Researcher: The binder covers an exposed strand, with neighbouring loops and helices, on ribulose phosphate epimerase from the Parcubacteria group.

The target sequence is: MGEIIPAILATDVSNLKLKLADIPQEIEFVHIDVLEIDIWTNIGIGRDFEAHLMVKEPGQIIDKWVKRGAKRIILHSLGSRASKLIGTEIGLGVELDVPIEKIFPLISQIDFIHLMSIAQIGKQGHSLDERIFDRIREVKEKFPQILISVDGGINTTNYQALQNAGANRLIVGSGFQELWKSLKKN

The starting minibinder, 92 residues long, is: GIEAELEYSGGRLSSVVVRKGDDDILEINLLSAYSSDYPEPVPTEVDLEMDEDQPYDLHVRVEVSRRRLDLNIDVSDRDGDSLRLRVHEDYN

Backbone model:
């Protein structure tokens, strides 16, 4: 069963409170994207969240985001970290140009895989890259128990195919409201 | 009142924490931004208006690259306390 998780870009949001208010009350988990600059203000997110640390040296802010209450932290490089955090899940972010086999030695250090489905993270509304489907299947064949999040370009036309390929979580940014409304129609 | 704590690392402003008493209002970490590979830095701006749930007006504007920092922070509250912080630094 796939989970649909709305993404909020913390550093581009002039008022996180308004963005959080637009998310339906029944959505109990959100994804916070952190780019370039780590800015935090005490506004209360009001629900569980994960932090996607897309900064160059995320080791400098991991402990801060754990203290802020993140249930999951997503890193594109583990750096010198060699073990899982107690109480906070660690996900490995994997860019499209990184061969999947590069993650195999790291599996024991992480709790889930976060596969990017767009070629360039952060700044542009890119379409889903079709390479993601084989990448999901490759991970599931090798590690059938690991959870897979997919992030980038997800919308009403492609979300079901991602779930069918084995994605456990779909991280949806600008397309979230339209997707969620279509799911609630019955 | 409202106070700022600035930390420097390697001659560069690395973090800013704004507090009133035990209340942490704002925290900014800058070290990752100085090492960005992005071809053009994009200004980051955060605006927060006080309401029933939180007592601060906050305006933050940050522009940072390997060569420059331009940081503007304005904070005020209902008690009449305020902080205006401006940092502009050029680096070689």
């Amino acid at each position: 069963m796939g989970e649909i998780i709305p993404a909020i870009l913390a550093t581009d949001v002039s008022n996180l409170k308004l963005k959080l208010a637009d998310i339906p009350q029944e959505i109990e988990f959100v994804h916070i994207d952190v780019l370039e600059i780590d800015i935090w203000t005490n506004i209360g997110i009001g629900r569980d969240f994960e932090a996607h640390l897309m900064v160059k040296e995320p080791g400098q802010i991991i402990d801060k985001w754990v203290k802020r209450g993140a249930k999951r932290i997503i890193l594109h490089s583990l750096g010198s970290r060699a073990s899982k955090l107690i109480g906070t899940e660690i996900g490995l972010g994997v860019e499209l140009d990184v061969p999947i086999e590069k993650i195999f030695p790291l599996i024991s250090q992480i709790d889930f895989i976060h596969l990017m489905s767009i070629a360039q993270i952060g700044k542009q509304g890119h379409s889903l890259d079709e390479r993601i489907f084989d990448r999901i299947r490759e991970v599931k064949e090798k590690f059938p128990q690991i959870l897979i999040s997919v992030d980038g370009g997800i919308n009403t036309t492609n979300y079901q195919a991602l779930q069918n390929a084995g994605a456990n979580r779909l991280i949806v940014g600008s397309g979230f409201q339209e997707l969620w409304k279509s799911l609630k129609k019955n | 009142g409202i106070e700022a704590e600035l930390e420097y690392s390697g001659g560069r402003l690395s973090s800013v924490v704004v507090r009133k008493g035990d209340d942490d209002i704002l925290e900014i970490n800058l070290l990752s931004a100085y090492s960005s590979d992005y071809p053009e830095p994009v200004p980051t701006e955060v605006d927060l208006e006080m309401d029933e749930d939180q007592p601060y007006d906050l305006h933050v504007r940050v522009e940072v690259s390997r060569r420059r920092l331009d940081l503007n922070i304005d904070v005020s509250d209902r008690d009449g306390d305020s902080l205006r912080l401006r940092v502009h630094e050029d680096y070689n």

How do they meet?

Modeller: All structures and binding outcomes here are computed, not measured. The binder's third strand pairs with the target backbone along Asp38, Trp40 and Asn42. Its hydrophobic side chains cover target Ile37, Ile39 and Ile43, while its acidic ones meet lysines and an arginine. Each trial edits the parent sequence, meaning the best design so far.

Researcher: How does D53K look for binding?

Modeller: Poor; predicted binding deteriorates, and the parent sequence stays. Binder Asp53, in a loop, forms a salt bridge with target Lys17. The variant has no reliable placement, so its contacts are unknown, but replacing attraction with repulsion between lysines is a plausible cause.

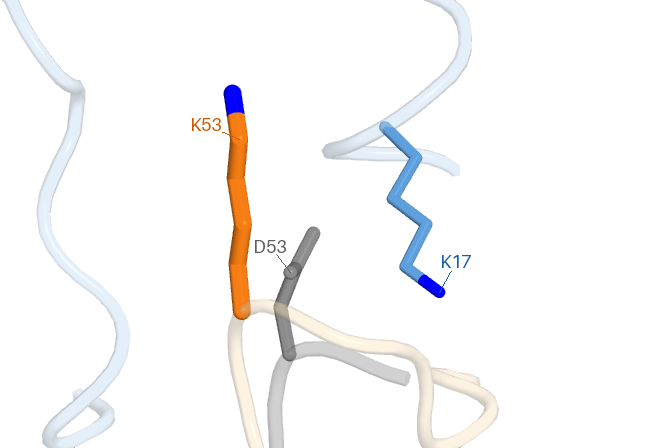
D53K beside target Lys17, with the old side chain gray, the new one orange and target residues blue. Only one of the repeated predictions is pictured each time, with dashes for its possible hydrogen bonds; only those that persist from model to model count as bonds in the text.

Researcher: Would E27L be considered an affinity-maturing change?

Modeller: No, it erodes predicted affinity and is dropped. Binder Glu27, on the third strand, pairs with the backbone of target Trp40 and forms salt bridges with target Lys64 and Arg68. Leucine cannot make those bridges, which may explain why the variant's position is uncertain.

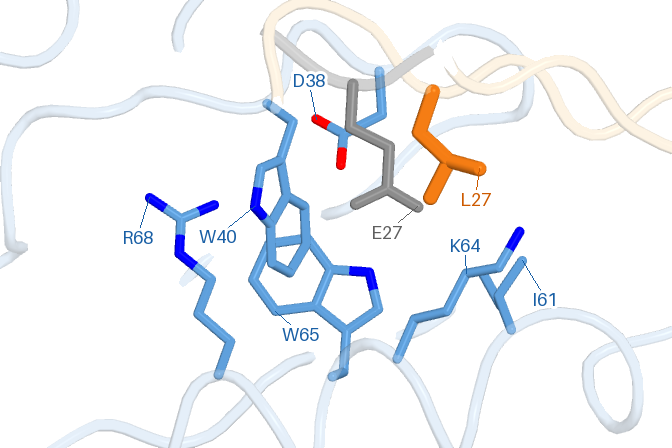
E27L with target Trp40, Lys64 and Arg68.

Researcher: Is the Y38F variant going to bind the target worse?

Modeller: No, better in the prediction, so it becomes the parent sequence. Either ring in this binder loop rests against target Glu36, suggesting the hydroxyl is dispensable. Binder Leu30 also gains contact with target Ile37, though how the edit brings that about is unclear.

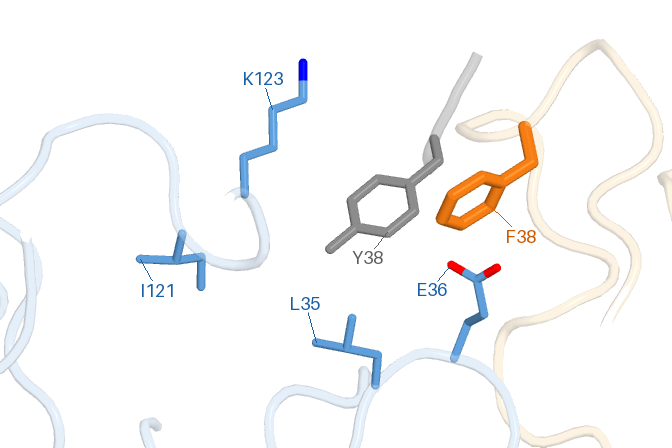
Y38F with target Leu35 and Glu36.

Researcher: How does N29Y look for binding?

Modeller: Poor; modelled binding weakens, so it is set aside. On the third strand, tyrosine keeps the backbone pairing with target Asp38 and reaches past Ile61 to Lys64, but gives up asparagine's side-chain hydrogen bond to Asp38. Binder Glu27 loses its bridge to target Lys64, and binder Leu30 and Ser35 lose contact with target Ile37 and Lys56. Those losses seem to outweigh the added reach here.

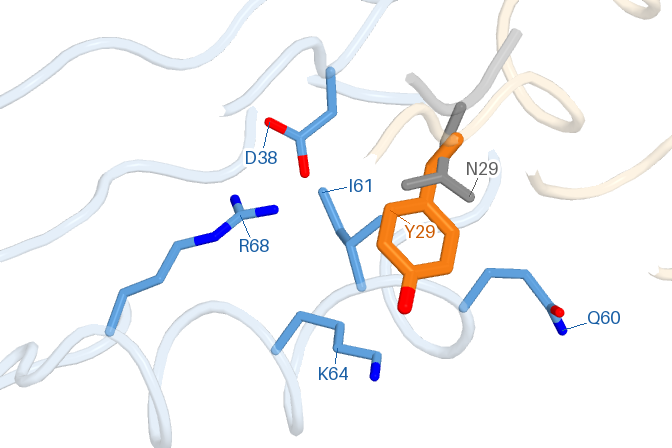
N29Y with target Asp38, Ile61 and Lys64.

Researcher: Would N29Y, L30N and V46Y together mature affinity?

Modeller: Yes, predicted affinity rises, and all three enter the parent sequence. The binder shifts, and its Tyr29 makes the same trade as before. In the next loop, Asn30 exchanges leucine's contact with target Ile37 for Val55 and a hydrogen bond to the Glu57 backbone. On the fourth strand, Tyr46 covers target Val13 and Ile39, as valine does. Binder Asp47 gains a backbone hydrogen bond to target Ser14, while the binder's Glu27 and Leu48 let go of target Lys64 and Thr41. Since N29Y alone fares worse, the gain presumably needs one or both companions.

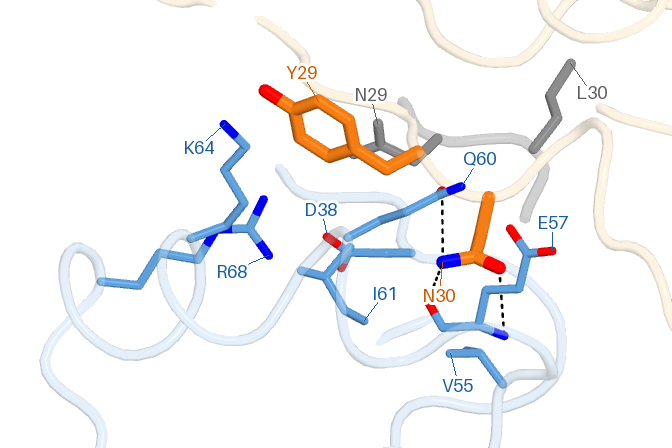
N29Y and L30N with target Asp38, Val55, Glu57 and Lys64.

Researcher: Is the variant with I25F, Y29V and Y46F going to bind worse?

Modeller: Yes, far worse by prediction, and it is discarded. Binder Ile25 only grazes target Trp40 through Asn42, whereas the binder's tyrosines cover target Ile61, Lys64, Val13 and Ile39. Valine shortens one tyrosine's reach, and phenylalanine removes the other's hydroxyl. With no dependable complex, the blame cannot be divided.

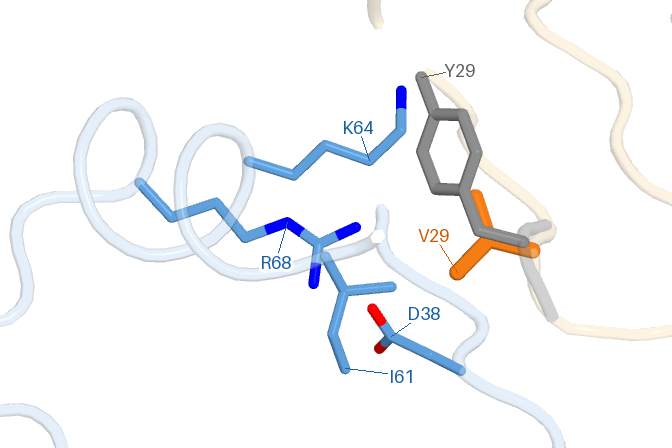
Y29V with target Asp38, Ile61 and Lys64.

Researcher: How do L26V, I28V and Y34F look for binding?

Modeller: Very poor; predicted binding falls sharply, and none is kept. Yet binder residue 26 still skims the target strand, 28 still touches target Ile39, and 34, in a loop, still meets target Glu36. The contacts don't explain the loss, though smaller side chains might loosen the binder's third strand.

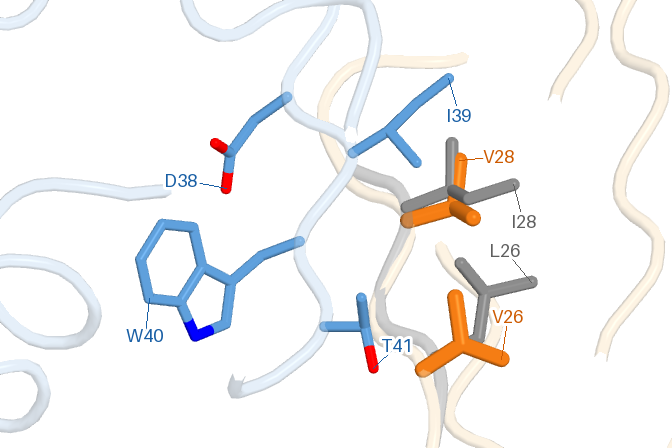
L26V and I28V with target Ile39, Trp40 and Thr41.

Researcher: Would L26I with Y29R be considered affinity-maturing?

Modeller: No, the pair severely erodes computed affinity and is dropped. The variant has no trustworthy placement. Arginine would put positive charge where binder Tyr29 lies against target Lys64, while isoleucine moves the branch point of binder Leu26, which has little target contact. Either could be responsible.

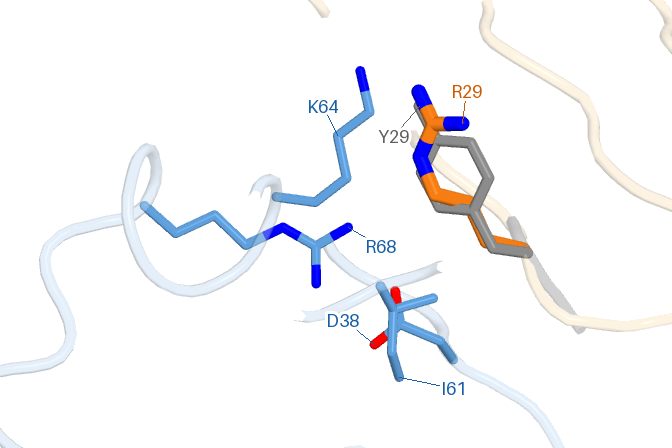
Y29R with target Asp38, Lys64 and Arg68.

Researcher: Is the L26A variant going to bind worse?

Modeller: Yes, it is expected to bind much worse, so leucine stays. Binder Leu26 merely brushes target Ile39, Trp40 and Thr41, yet with alanine the docking becomes uncertain. Such slight contact hardly accounts for that, so leucine may be supporting the binder's own structure.

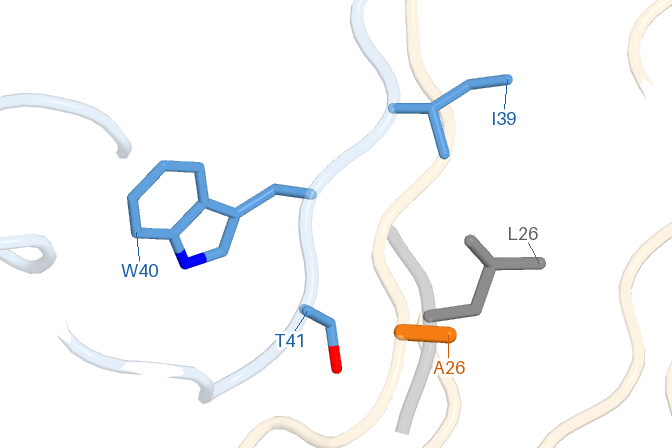
L26A with target Ile39, Trp40 and Thr41.

Researcher: How do S35D and Q54F look for binding?

Modeller: Promising: predicted binding improves, and both join the parent sequence. Both sit in binder loops. Ser35 hardly reaches target Lys56, but aspartate forms a salt bridge with it. Gln54 has no consistent partner, but phenylalanine settles against target Thr41 and Ile43. Binder Leu48 regains target Thr41, while binder Asp47 loses its bond to target Ser14. Charge pairing and nonpolar burial could each help, and this trial cannot separate them.

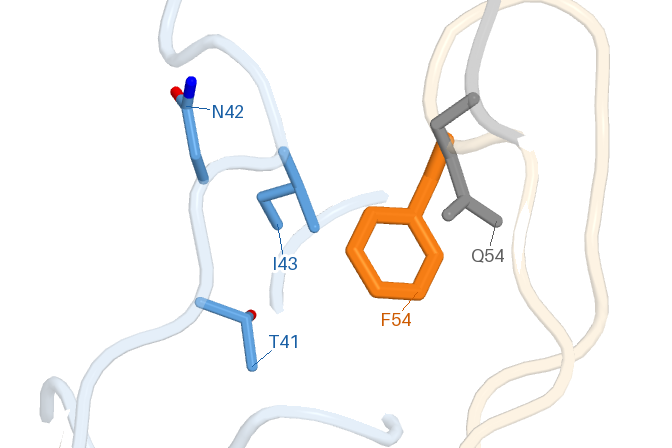
Q54F with target Thr41, Asn42 and Ile43.

Researcher: Would I28S with L48Y mature affinity?

Modeller: No, modelled affinity drops steeply, and neither is kept. Binder Ser28 trades isoleucine's contact with target Ile39 for a hydrogen bond to the Asp38 backbone. On the fourth strand, Tyr48 keeps target Val13 but leaves Thr41 to hydrogen-bond with Lys17. Binder residues 23 to 25 gain bonds to target Asn42, but binder Tyr29 and Ala33 part from target Asp38 and Glu57. The new hydrogen bonds apparently cannot repay the lost packing and central strand pairing.

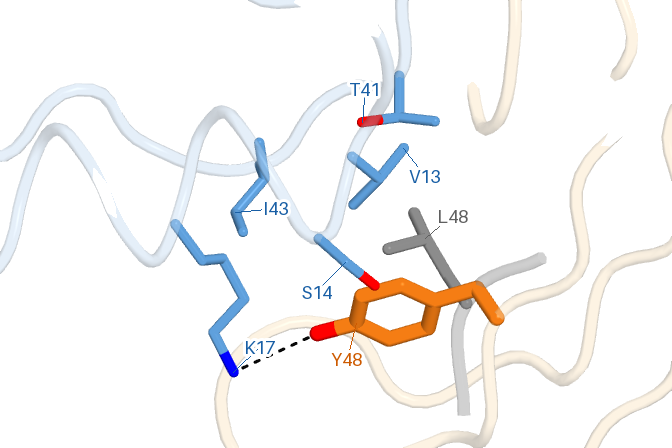
L48Y with target Val13, Lys17 and Thr41.

Researcher: Is the E27Y variant going to bind worse?

Modeller: Yes, far worse in the prediction, so glutamate stays. In this parent sequence, binder Glu27 still pairs with target Trp40 and bridges to Arg68. Tyrosine, like leucine, lacks the charge and leaves the binder without a convincing position, suggesting that the bridge matters.

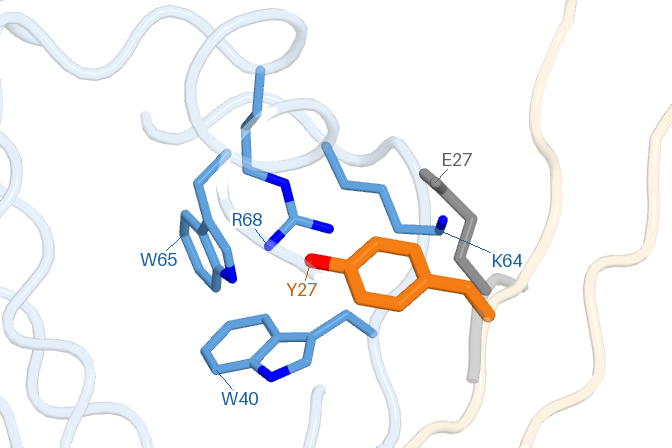
E27Y with target Trp40, Lys64 and Arg68.

Researcher: How does N30R look for binding?

Modeller: Unremarkable, with predicted binding about unchanged, so the parent sequence stands. Binder Asn30 now just rests on target Val55. Arginine keeps that contact, reaches Ile61 and hydrogen-bonds to the backbones of target Glu36 and Lys56. Binder Asp37 gains a bridge to Lys56, but binder Leu31 and Ala33 lose target Ile37 and Glu57. Gains and losses seem to cancel.

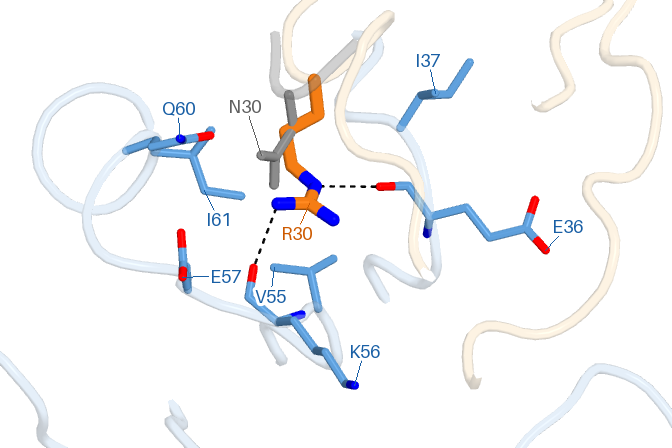
N30R with target Glu36, Val55, Lys56 and Ile61.

Researcher: Would E27V with L58R be considered affinity-maturing?

Modeller: No, they greatly erode predicted affinity and are discarded. Valine cannot bridge to target Arg68, and arginine adds charge on the binder's fifth strand, where Leu58 only grazes target Thr41. No reliable complex emerges. The result fits the other losses of binder Glu27, though L58R may contribute.

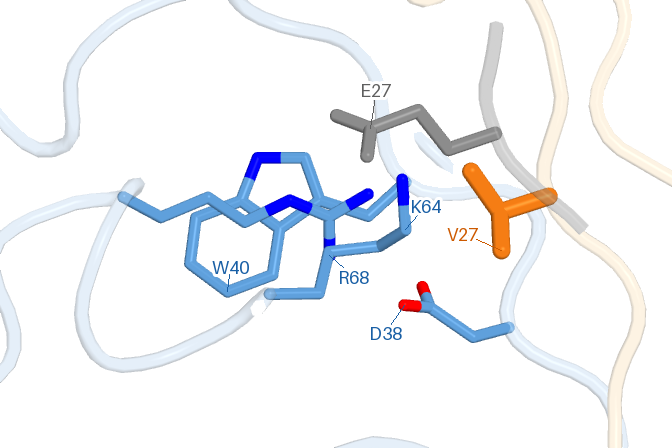
E27V with target Trp40, Lys64 and Arg68.

Researcher: Is the variant with N30Y and A33Y going to bind worse?

Modeller: Yes, computed binding is much weaker, and both are dropped. Binder Tyr30 keeps target Val55 and adds hydrogen bonds to the Asp38 and Glu57 backbones. But binder Tyr33 loses alanine's contact with target Glu57 and finds no stable partner, while binder Leu31 leaves target Ile37. N30R sheds those same contacts without harm, so they don't fully explain this. The two rings may crowd the loop.

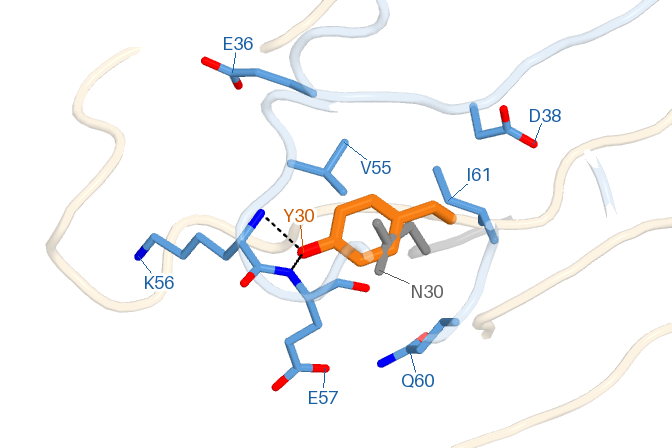
N30Y with target Asp38, Val55 and Glu57.

Researcher: How do E27D, L48Q and D51E look for binding?

Modeller: Very poor; predicted binding deteriorates greatly, and the parent sequence stays. The acidic swaps keep their charge but alter the binder's reach toward target Arg68 and Lys17, while glutamine puts a polar group where binder Leu48 covers target Val13 and Thr41. The placement is uncertain, and any of the three could be the cause.

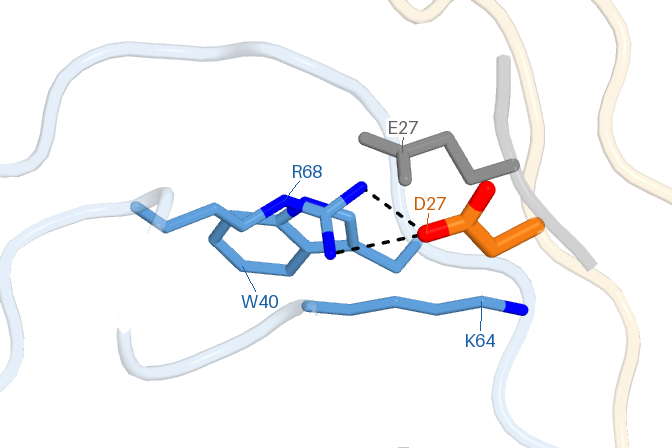
E27D with target Trp40, Lys64 and Arg68.

Researcher: Would L26Y be considered an affinity-maturing change?

Modeller: No, expected affinity falls a long way, and the edit is dropped. A larger side chain might extend binder Leu26's faint contact with target Ile39 through Thr41, but the variant cannot be placed reliably. Since alanine also fares badly, this position probably needs leucine's particular size and shape.

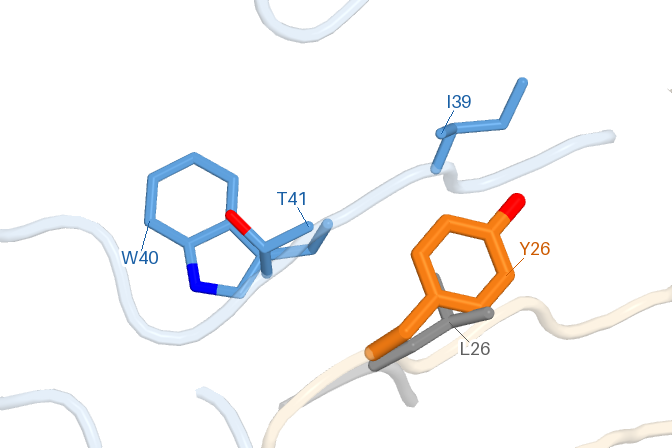
L26Y with target Ile39, Trp40 and Thr41.

Researcher: Is the variant with E27F and A33Q going to bind worse?

Modeller: Yes, far worse by prediction, and neither is kept. Phenylalanine removes the binder's charge opposite target Arg68, and glutamine enlarges binder Ala33, which sits against target Glu57. The docking is again uncertain. Losing glutamate is the natural suspect, but A33Q is not tried alone.

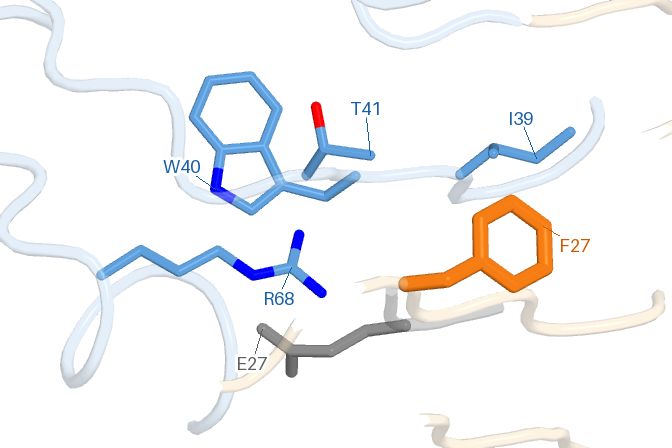
E27F, with the variant laid onto the parent sequence's pose, beside target Trp40 and Arg68.

Researcher: Which design is best overall?

Modeller: The one carrying N29Y, L30N, S35D, Y38F, V46Y and Q54F. It is predicted to bind far better than the start, with a confidently modelled interface.

Its sequence is: GIEAELEYSGGRLSSVVVRKGDDDILEIYNLSAYDSDFPEPVPTEYDLEMDEDFPYDLHVRVEVSRRRLDLNIDVSDRDGDSLRLRVHEDYN

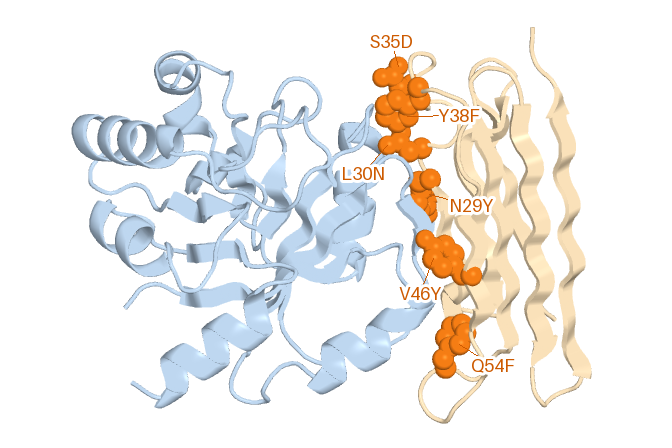
The final complex, with the target pale blue, the binder pale orange and side chains that differ from the start as orange spheres.

Researcher: What does this target want from a binder?

Modeller: The predictions favor a strand that pairs with target Asp38 and Trp40 through binder positions 29 and 27, with hydrophobic cover alongside. Binder Ile28, Thr44, Tyr46 and Val62 surround target Ile39, Leu31 and Val64 cover target Ile37, and Leu48 and Phe54 span target Val13, Thr41 and Ile43. Binder Phe38 is favored over tyrosine against target Glu36, while Tyr29, against target Ile61 and Lys64, succeeds only with accompanying edits. Binder position 30 accepts asparagine or arginine.

Around that core, the predictions favor acidic side chains: binder Glu27 facing target Arg68, Asp35 facing Lys56, and Asp51 facing Lys17. They argue against removing the charge at binder position 27, reversing it at 53, or replacing Leu26 despite its slight contact. More tentatively, since those edits come in groups, they disfavor shrinking binder Ile28, enlarging Ala33, or trading hydrophobic cover and central strand pairing for extra hydrogen bonds.